# Nanobody design against Halobellus photosystem reaction center subunit H

A methionine on a β-strand, flanked by a tyrosine and a leucine and ringed by acidic residues, marked the nanobody's site on photosystem reaction center subunit H from Halobellus. All structures and mutation effects here were computed, not measured in experiments.

Target sequence: MGSILAAALTDYEVMTTEGTQLGTVENITMNPKTGDLHALRLGSHDGGSGGYHEIDDGQLIVPADRIEAKEDYLLVRPPK

Starting nanobody: QVQLVESGGALVQPGGSLRLSCAASGFTLSNYYVRWYRQAPGKEREWVAGILTRSGYTSYEDSVEGRFTISRDDARNTVYLQMNSLKPEDTAVYYCAAQEISRHFDGKVYWGQGTQVTVSS

Modelled complex:
């Protein structure tokens, strides 16, 4: 896969490999030294968290190493 | 009428192999996330494997990785689960489920009725 704009990830729906709908990408974080994608910040959702922890403002944080596939949505593994 | 039908479940000896099929009718599986689950007696249903039918991307639960292979046959509108090196702990009813890939999840998941796999000597 080549490069994509980081802003293009916003508004993607995120689902776990097991079928839990986690929510929508609101923002991302990146490693400032390497430029690597660090994590997705997902908007608050009334559904399940898929085992991911909510932070103080209600977002879920999904580390980039859990991303398995990108199509019209993002497929992630549940947390370790 | 929209339907998923699993088939291929059987009694098999440990170390044996089976291929399960999940055939769709009334719709085309061309843009779906198709998953296999299994449920053993007295246990909760667990995810086994999944395939994104558009790209062909596959993923597996750790305990079956290397033994099971999920695949698709677009011409037959069918997803397969090839299960090798079967163990008694693989005994369960196996279910397939399909959910359309879209930017707006509608929550609709089609389920089959299940097929029994029994691994016993």
């Amino acid at each position: 896969m080549g490069s994509i704009l980081a802003a293009a990830l916003t508004d993607y729906e995120v689902m776990t490999t097991e079928g839990t709908q986690l929510g929508t990408v609101e923002n991302i974080t990146m490693n400032p030294k390497t430029g690597d994608l660090h994590a997705l910040r997902l908007g608050s959702h009334d559904g399940g968290s898929g085992g991911y922890h909510e932070i103080d403002d209600g977002q879920l944080i999904v580390p980039a190493d859990r991303i398995e596939a990108k199509e019209d949505y993002l497929l992630v593994r549940p947390p370790k | 009428q929209v339907q998923l039908v699993e088939s291929g479940g059987a009694l098999v000896q440990p170390g044996g192999s089976l291929r399960l099929s999940c055939a769709a009718s009334g719709f085309t599986l061309s843009n779906y996330y198709v998953r296999w689950y299994r449920q053993a007696p007295g246990k909760e249903r667990e995810w086994v494997a999944g395939i994104l039918t558009r790209s062909g991307y596959t993923s597996y639960e750790d305990s079956v990785e290397g033994r099971f292979t999920i695949s698709r046959d677009d011409a037959r509108n069918t997803v397969y689960l090839q299960m090798n090196s079967l163990k008694p702990e693989d005994t369960a009813v196996y279910y397939c489920a399909a959910q359309e890939i879209s930017r707006h999840f509608d929550g609709k998941v089609y389920w089959g009725q299940g097929t029994q796999v029994t691994v016993s000597s």

Numbering is sequential along each chain and follows no antibody scheme. Each variant was made from, and compared with, the parent sequence, meaning the best design up to that point.

Initially, binder Tyr33, Gln99 and Phe105 surrounded target Met15, while framework Tyr37 and Trp47 hydrogen-bonded to the target backbone at Glu18 and Thr17. CDR2 faced target Glu68, Glu71, Asp72 and Leu75.

## The loops around target Met15

Y33H+S55G+R103K+F105K ranked lower than the starting sequence. Binder His33 still reached target Met15 but lost the tyrosine's contacts with Leu75 and Thr17, and Gly55 gave up hydrogen bonding to target Glu71. Binder Lys105 left the patch that phenylalanine had covered (target Glu13, Met15, Gln21 and Tyr73), perhaps because a charged tip suits its nonpolar center poorly.

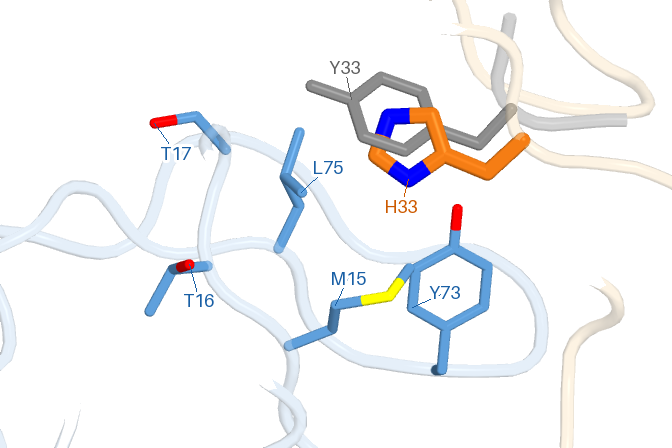
Y33H beside target Met15, Thr17 and Leu75, with the old side chain gray, the new one orange and target residues blue. Only one of the repeated predictions is pictured each time, with dashes for its possible hydrogen bonds; the text counts only contacts that most of the models share.

Predicted affinity was far lower for R54L+Q99I+R103F+F105L. The nanobody could not be placed reliably, so its new contacts were unknown. Among other changes, leucine could not replace the salt bridges from binder Arg54 to target Glu71 and Asp72.

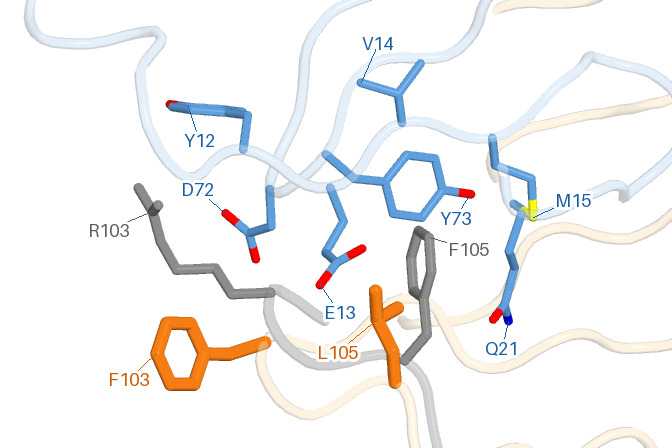
R103F+F105L laid onto the parent's pose, near target Tyr12, Met15, Asp72 and Tyr73.

Y33A+I101Y+R103Y+F105D also ranked far lower and gave no dependable complex. It removed both binder rings that had rested on target Met15 and introduced a carboxylate where target Glu13 might repel it.

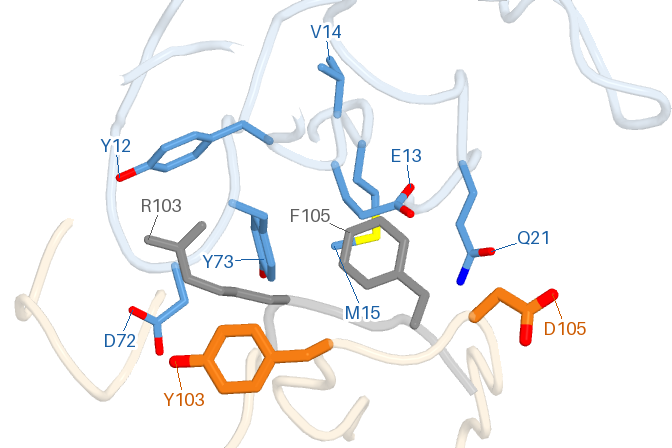
R103Y+F105D overlaid on the parent's pose, with target Glu13, Met15 and Asp72.

## CDR3 and the strand at target Glu13

S102G alone left the ranking about the same and was not kept. Serine and glycine both only grazed target Asp72 and Tyr73. Binder Arg103 lost contact with target Tyr12 and Asp72 at no evident cost.

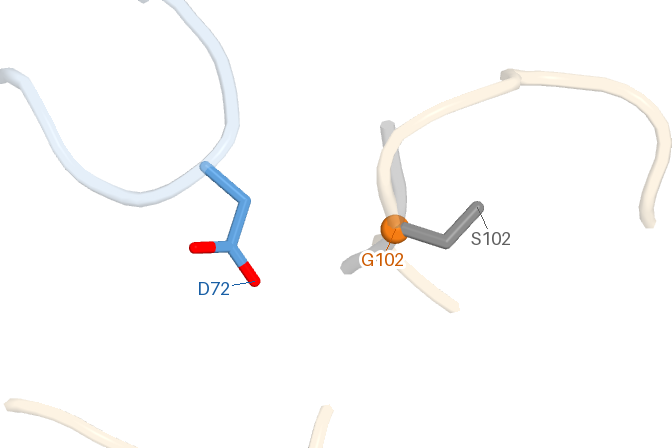
S102G next to target Asp72.

S102G+H104R+F105I+G107R ranked far higher and became the parent sequence. Whereas binder His104 had made no lasting contact, Arg104 lay against target Glu13 and formed a salt bridge with it. Binder Ile105 covered the same patch as phenylalanine and added a backbone hydrogen bond to that glutamate, while Arg107 only brushed target Gln21. Holding Glu13 through both charge and hydrogen bonding probably explained the gain, although neither mutation involved was tested alone.

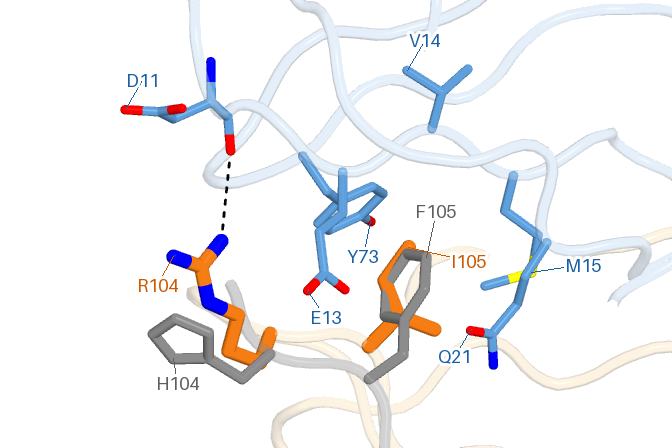
F105I+H104R facing target Glu13, Met15, Gln21 and Tyr73.

With Y33F+R54L+I105L+R107K, predicted affinity fell far below that of the new parent, and the binding geometry was unresolved. Phenylalanine lacks the hydroxyl with which binder Tyr33 could bond to the backbone of target Thr17, and R54L again removed a charge facing acidic residues. Either loss may have contributed.

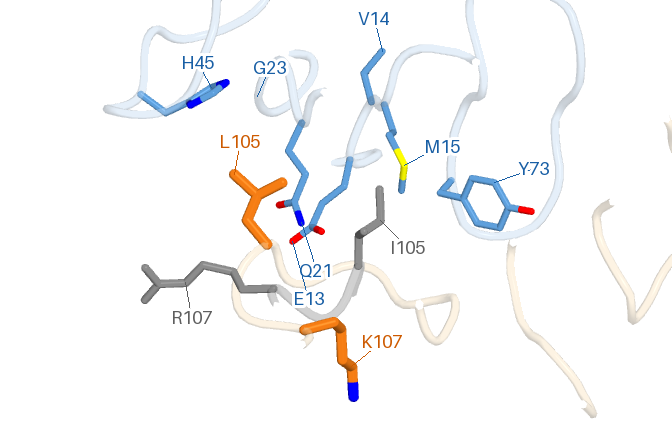
I105L+R107K laid onto the parent's pose, near target Glu13, Met15 and Gln21.

## Target Gly19, Tyr73 and their neighbors

R35S+I101T+G102R+R104S ranked far lower, with no trustworthy placement on the target. It removed the arginine paired with target Glu13, shortened the side chain that had met target Gly19, and put a polar threonine where isoleucine had touched target Tyr73.

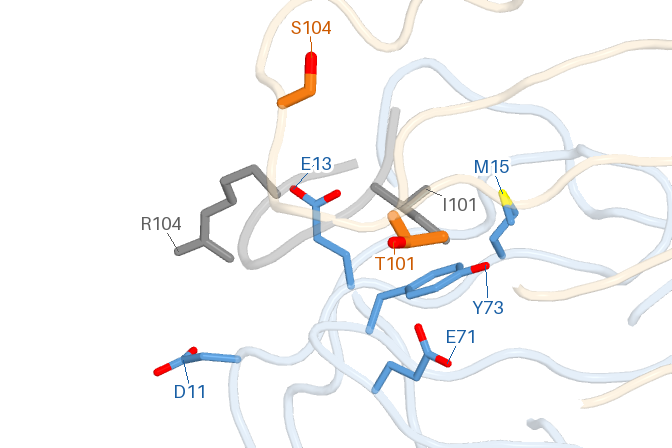
I101T+R104S with target Glu13, Met15 and Tyr73.

For L52V+G102D+R103K+R107H, predicted affinity was again far lower. Binder Leu52 had rested on target Tyr73 and Leu75, but the shorter valine met Glu71 instead. Binder Arg104, although unchanged, lost its salt bridge, and Tyr57 lost its bond to the backbone of target Glu68. The new aspartate near target Asp72 may have unsettled CDR3.

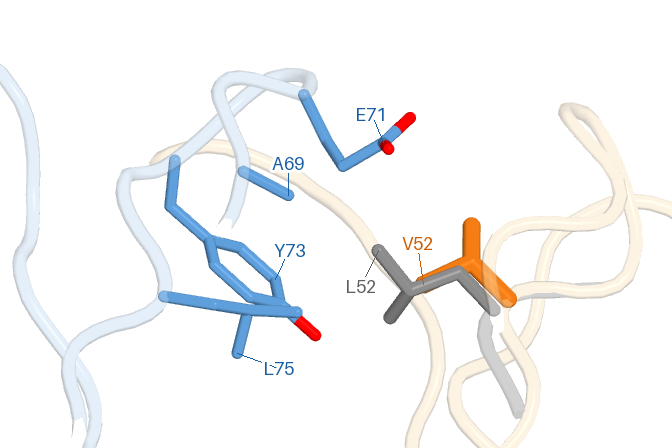
L52V among target Ala69, Glu71, Tyr73 and Leu75.

The single mutation R35N ranked far lower. Binder Arg35 had leaned on target Gly19, and with asparagine no reliable complex emerged. That modest contact hardly explained so large an effect, though the arginine's reach and positive charge may have mattered on this acidic surface.

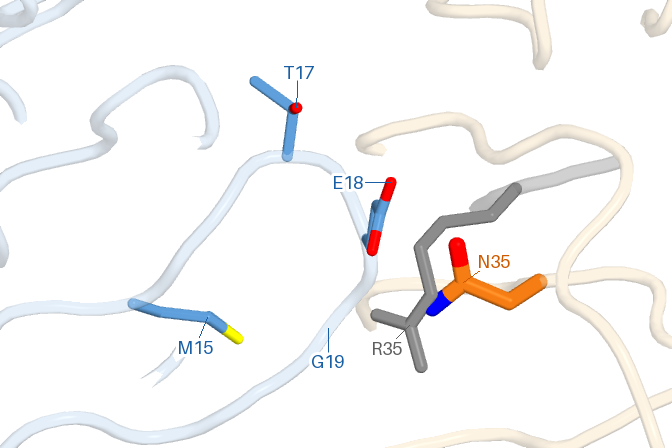
R35N beside target Thr17, Glu18 and Gly19.

Q99Y likewise gave a far lower predicted affinity, and the nanobody's position became uncertain. In the parent, binder Gln99 had only skimmed target Met15, Gly19 and Gln21. A bulky ring may not have fitted that space.

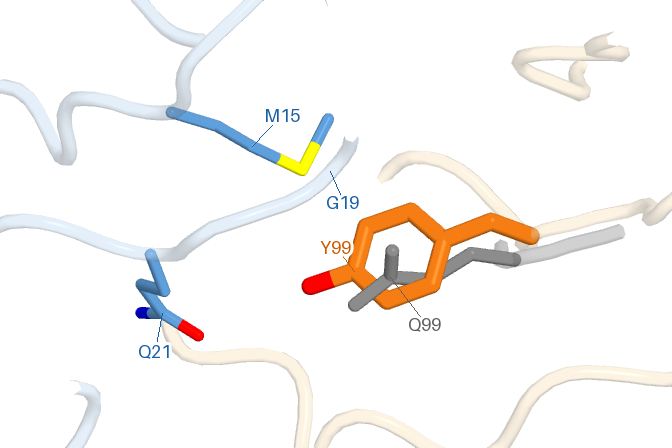
Q99Y near target Met15, Gly19 and Gln21.

I101V ranked higher and was carried forward into the parent sequence. Valine, one carbon smaller, lay against target Tyr73 just as isoleucine had, so the local contacts did not explain the gain. In this model, binder Asp106 also made a backbone hydrogen bond to target Gln21, and Arg107 formed a salt bridge with target Asp46. The smaller side chain may have let CDR3 settle differently.

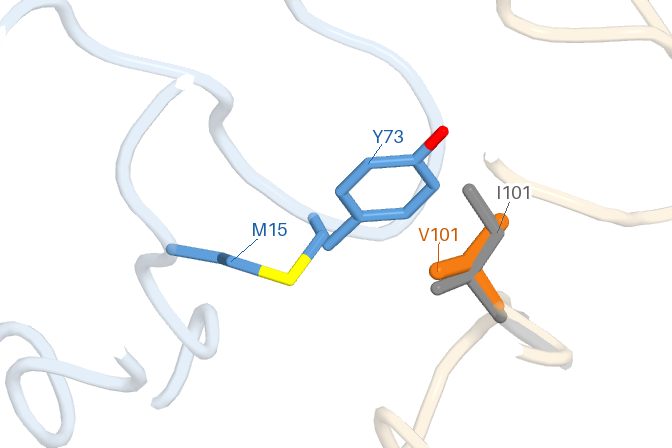
I101V beside target Met15 and Tyr73.

## The rim at target Gln21 and Asp46

R35T+S59H+I105V+D106S ranked far below the updated parent, and its contacts could not be assigned. Valine offered less surface than binder Ile105 for covering target Met15, but the variant also lacked Arg35, whose replacement had already been costly on its own.

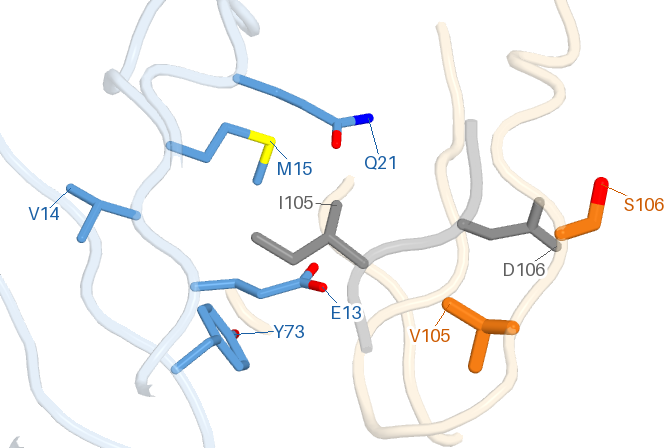
I105V+D106S overlaid on the parent's pose, with target Glu13, Met15 and Gln21.

Predicted affinity was lower with S59P+G102L+I105L+R107K. Binder Leu105 kept the isoleucine's contacts and backbone bond, Lys107 kept the salt bridge to target Asp46, and Pro59 gained contact with target Thr17. These contacts did not account for the decline.

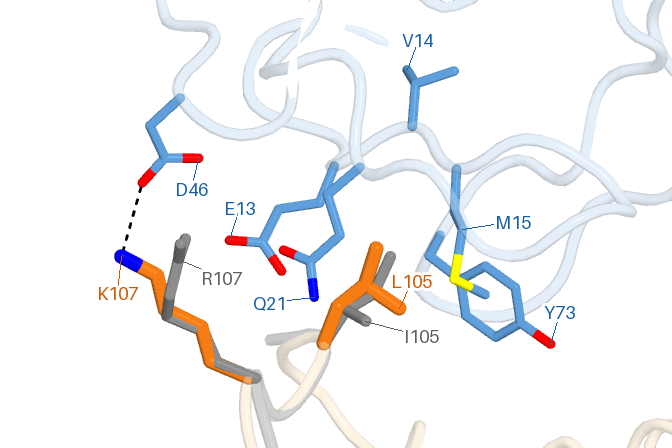
I105L+R107K near target Glu13, Met15, Gln21 and Asp46.

## CDR2 and the central hydrophobic patch

L52F+Y57F+R103Q+R104L ranked far lower. Binder Phe52 touched the same target residues as leucine, but Phe57 lost the tyrosine's hydrogen bonds to target Glu68. In CDR3, Gln103 and Leu104 made no stable contact, and the unchanged Ile105 came away from target Glu13 and Tyr73. This suggested that the arginines had helped hold the neighboring stretch of loop in place.

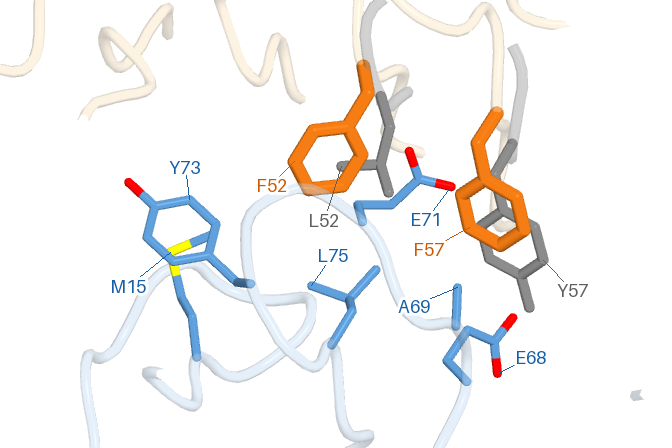
L52F+Y57F with target Glu68, Ala69, Glu71 and Leu75.

Y33P+L52I+V101I+D106N had a far lower predicted affinity and no well-defined binding mode. Besides reversing I101V, it replaced binder Tyr33 with proline, which could supply neither the aromatic surface against target Met15 and Leu75 nor the hydrogen bond to Thr17.

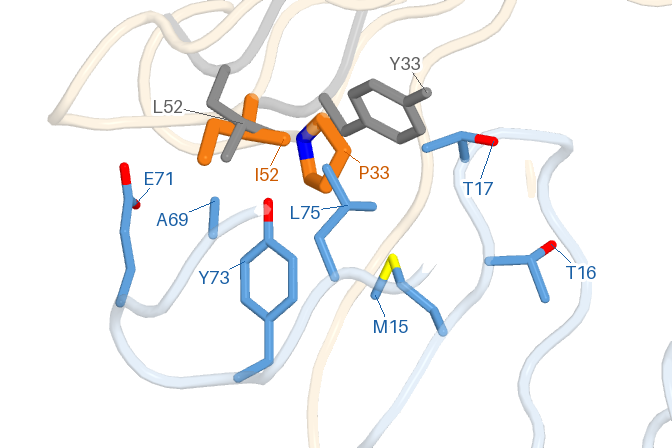
L52I+Y33P near target Met15, Thr17, Glu71 and Leu75.

L52I+I105F+D106S+R107P ranked about level with the parent sequence, which was retained. Binder Ile52 lost contact with target Tyr73, and the hydrogen bond to target Gln21 and the salt bridge to Asp46 disappeared. Binder Phe105 kept the backbone bond to target Glu13 and also reached Val14. Either the rim contacts were dispensable or the larger ring compensated for them.

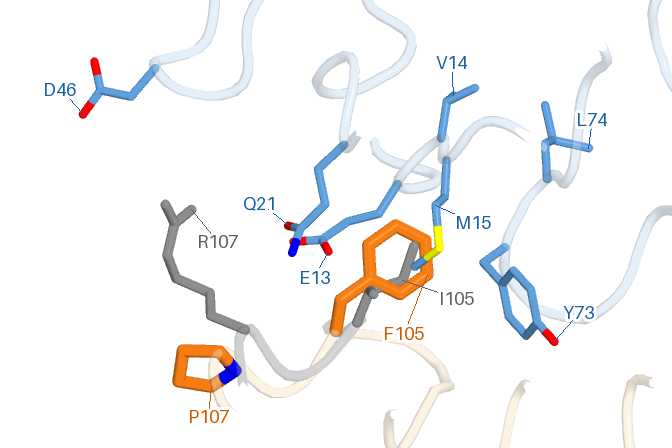
I105F+R107P with target Glu13, Val14, Met15 and Asp46.

A far lower ranking followed Y33S+S59K+V101M+R103K, whose complex was too uncertain to interpret. Serine retained a hydroxyl but was probably too short to stand in for binder Tyr33 across target Met15, Thr17 and Leu75.

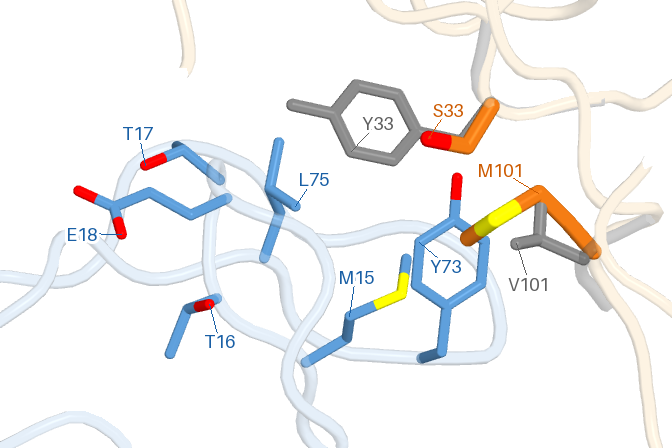
Y33S+V101M laid onto the parent's pose, near target Met15, Thr17 and Tyr73.

L52D+V101I+R104H+I105M ranked far lower as well. Binder Asp52 hydrogen-bonded to target Tyr73 but traded leucine's nonpolar contacts for a negative charge close to target Glu71. Binder His104 lost the salt bridge to target Glu13, and Met105 covered the usual patch without the backbone hydrogen bond.

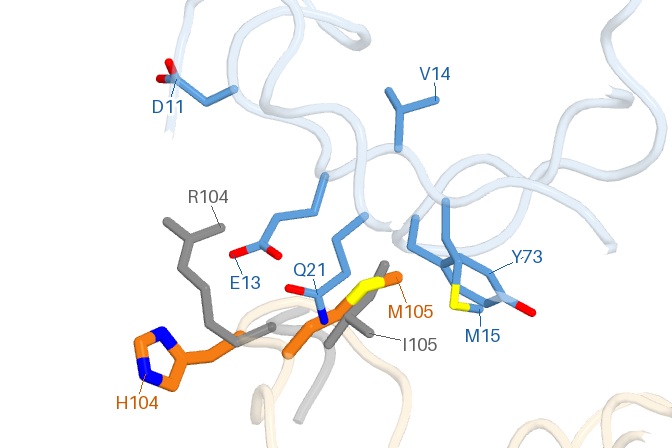
I105M+R104H facing target Glu13, Met15, Gln21 and Tyr73.

## The whole interface

The best design carried I101V+S102G+H104R+F105I+G107R, all in CDR3. It ranked far higher than the starting nanobody, and its interface was predicted with confidence.

Final sequence: QVQLVESGGALVQPGGSLRLSCAASGFTLSNYYVRWYRQAPGKEREWVAGILTRSGYTSYEDSVEGRFTISRDDARNTVYLQMNSLKPEDTAVYYCAAQEVGRRIDRKVYWGQGTQVTVSS

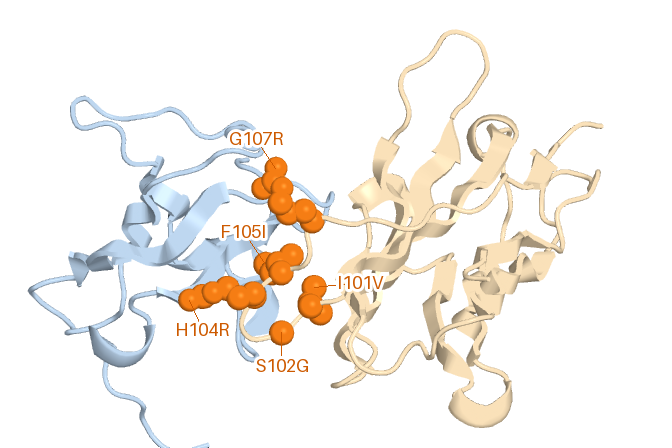
The final complex, with the target pale blue, the binder pale orange and side chains that differ from the start as orange spheres.

The predictions favored a binder that covered target Met15, Tyr73 and Leu75 with nonpolar side chains and met the surrounding acids with positive charges and hydrogen bonds. In CDR3, this meant Arg104 paired with target Glu13, isoleucine or phenylalanine at 105 with its backbone bonded to the same glutamate, and a compact valine at 101 against target Tyr73. Elsewhere, the best-ranked designs kept binder Tyr33 over target Met15, leucine or isoleucine at 52, and Arg54, Ser55 and Tyr57 facing target Asp72, Glu71 and Glu68. Framework Tyr37 and Trp47 held the target's Thr17–Glu18 backbone and were never varied, while binder positions 106 and 107 appeared more tolerant of change.

The clearest mutations to avoid were R35N and Q99Y, each strongly disfavored alone. On the less direct evidence of combined mutations, the predictions also disfavored replacing binder Tyr33, Arg54 or Arg104, putting a charge at 105, or adding acidic side chains beside target Glu71 and Asp72.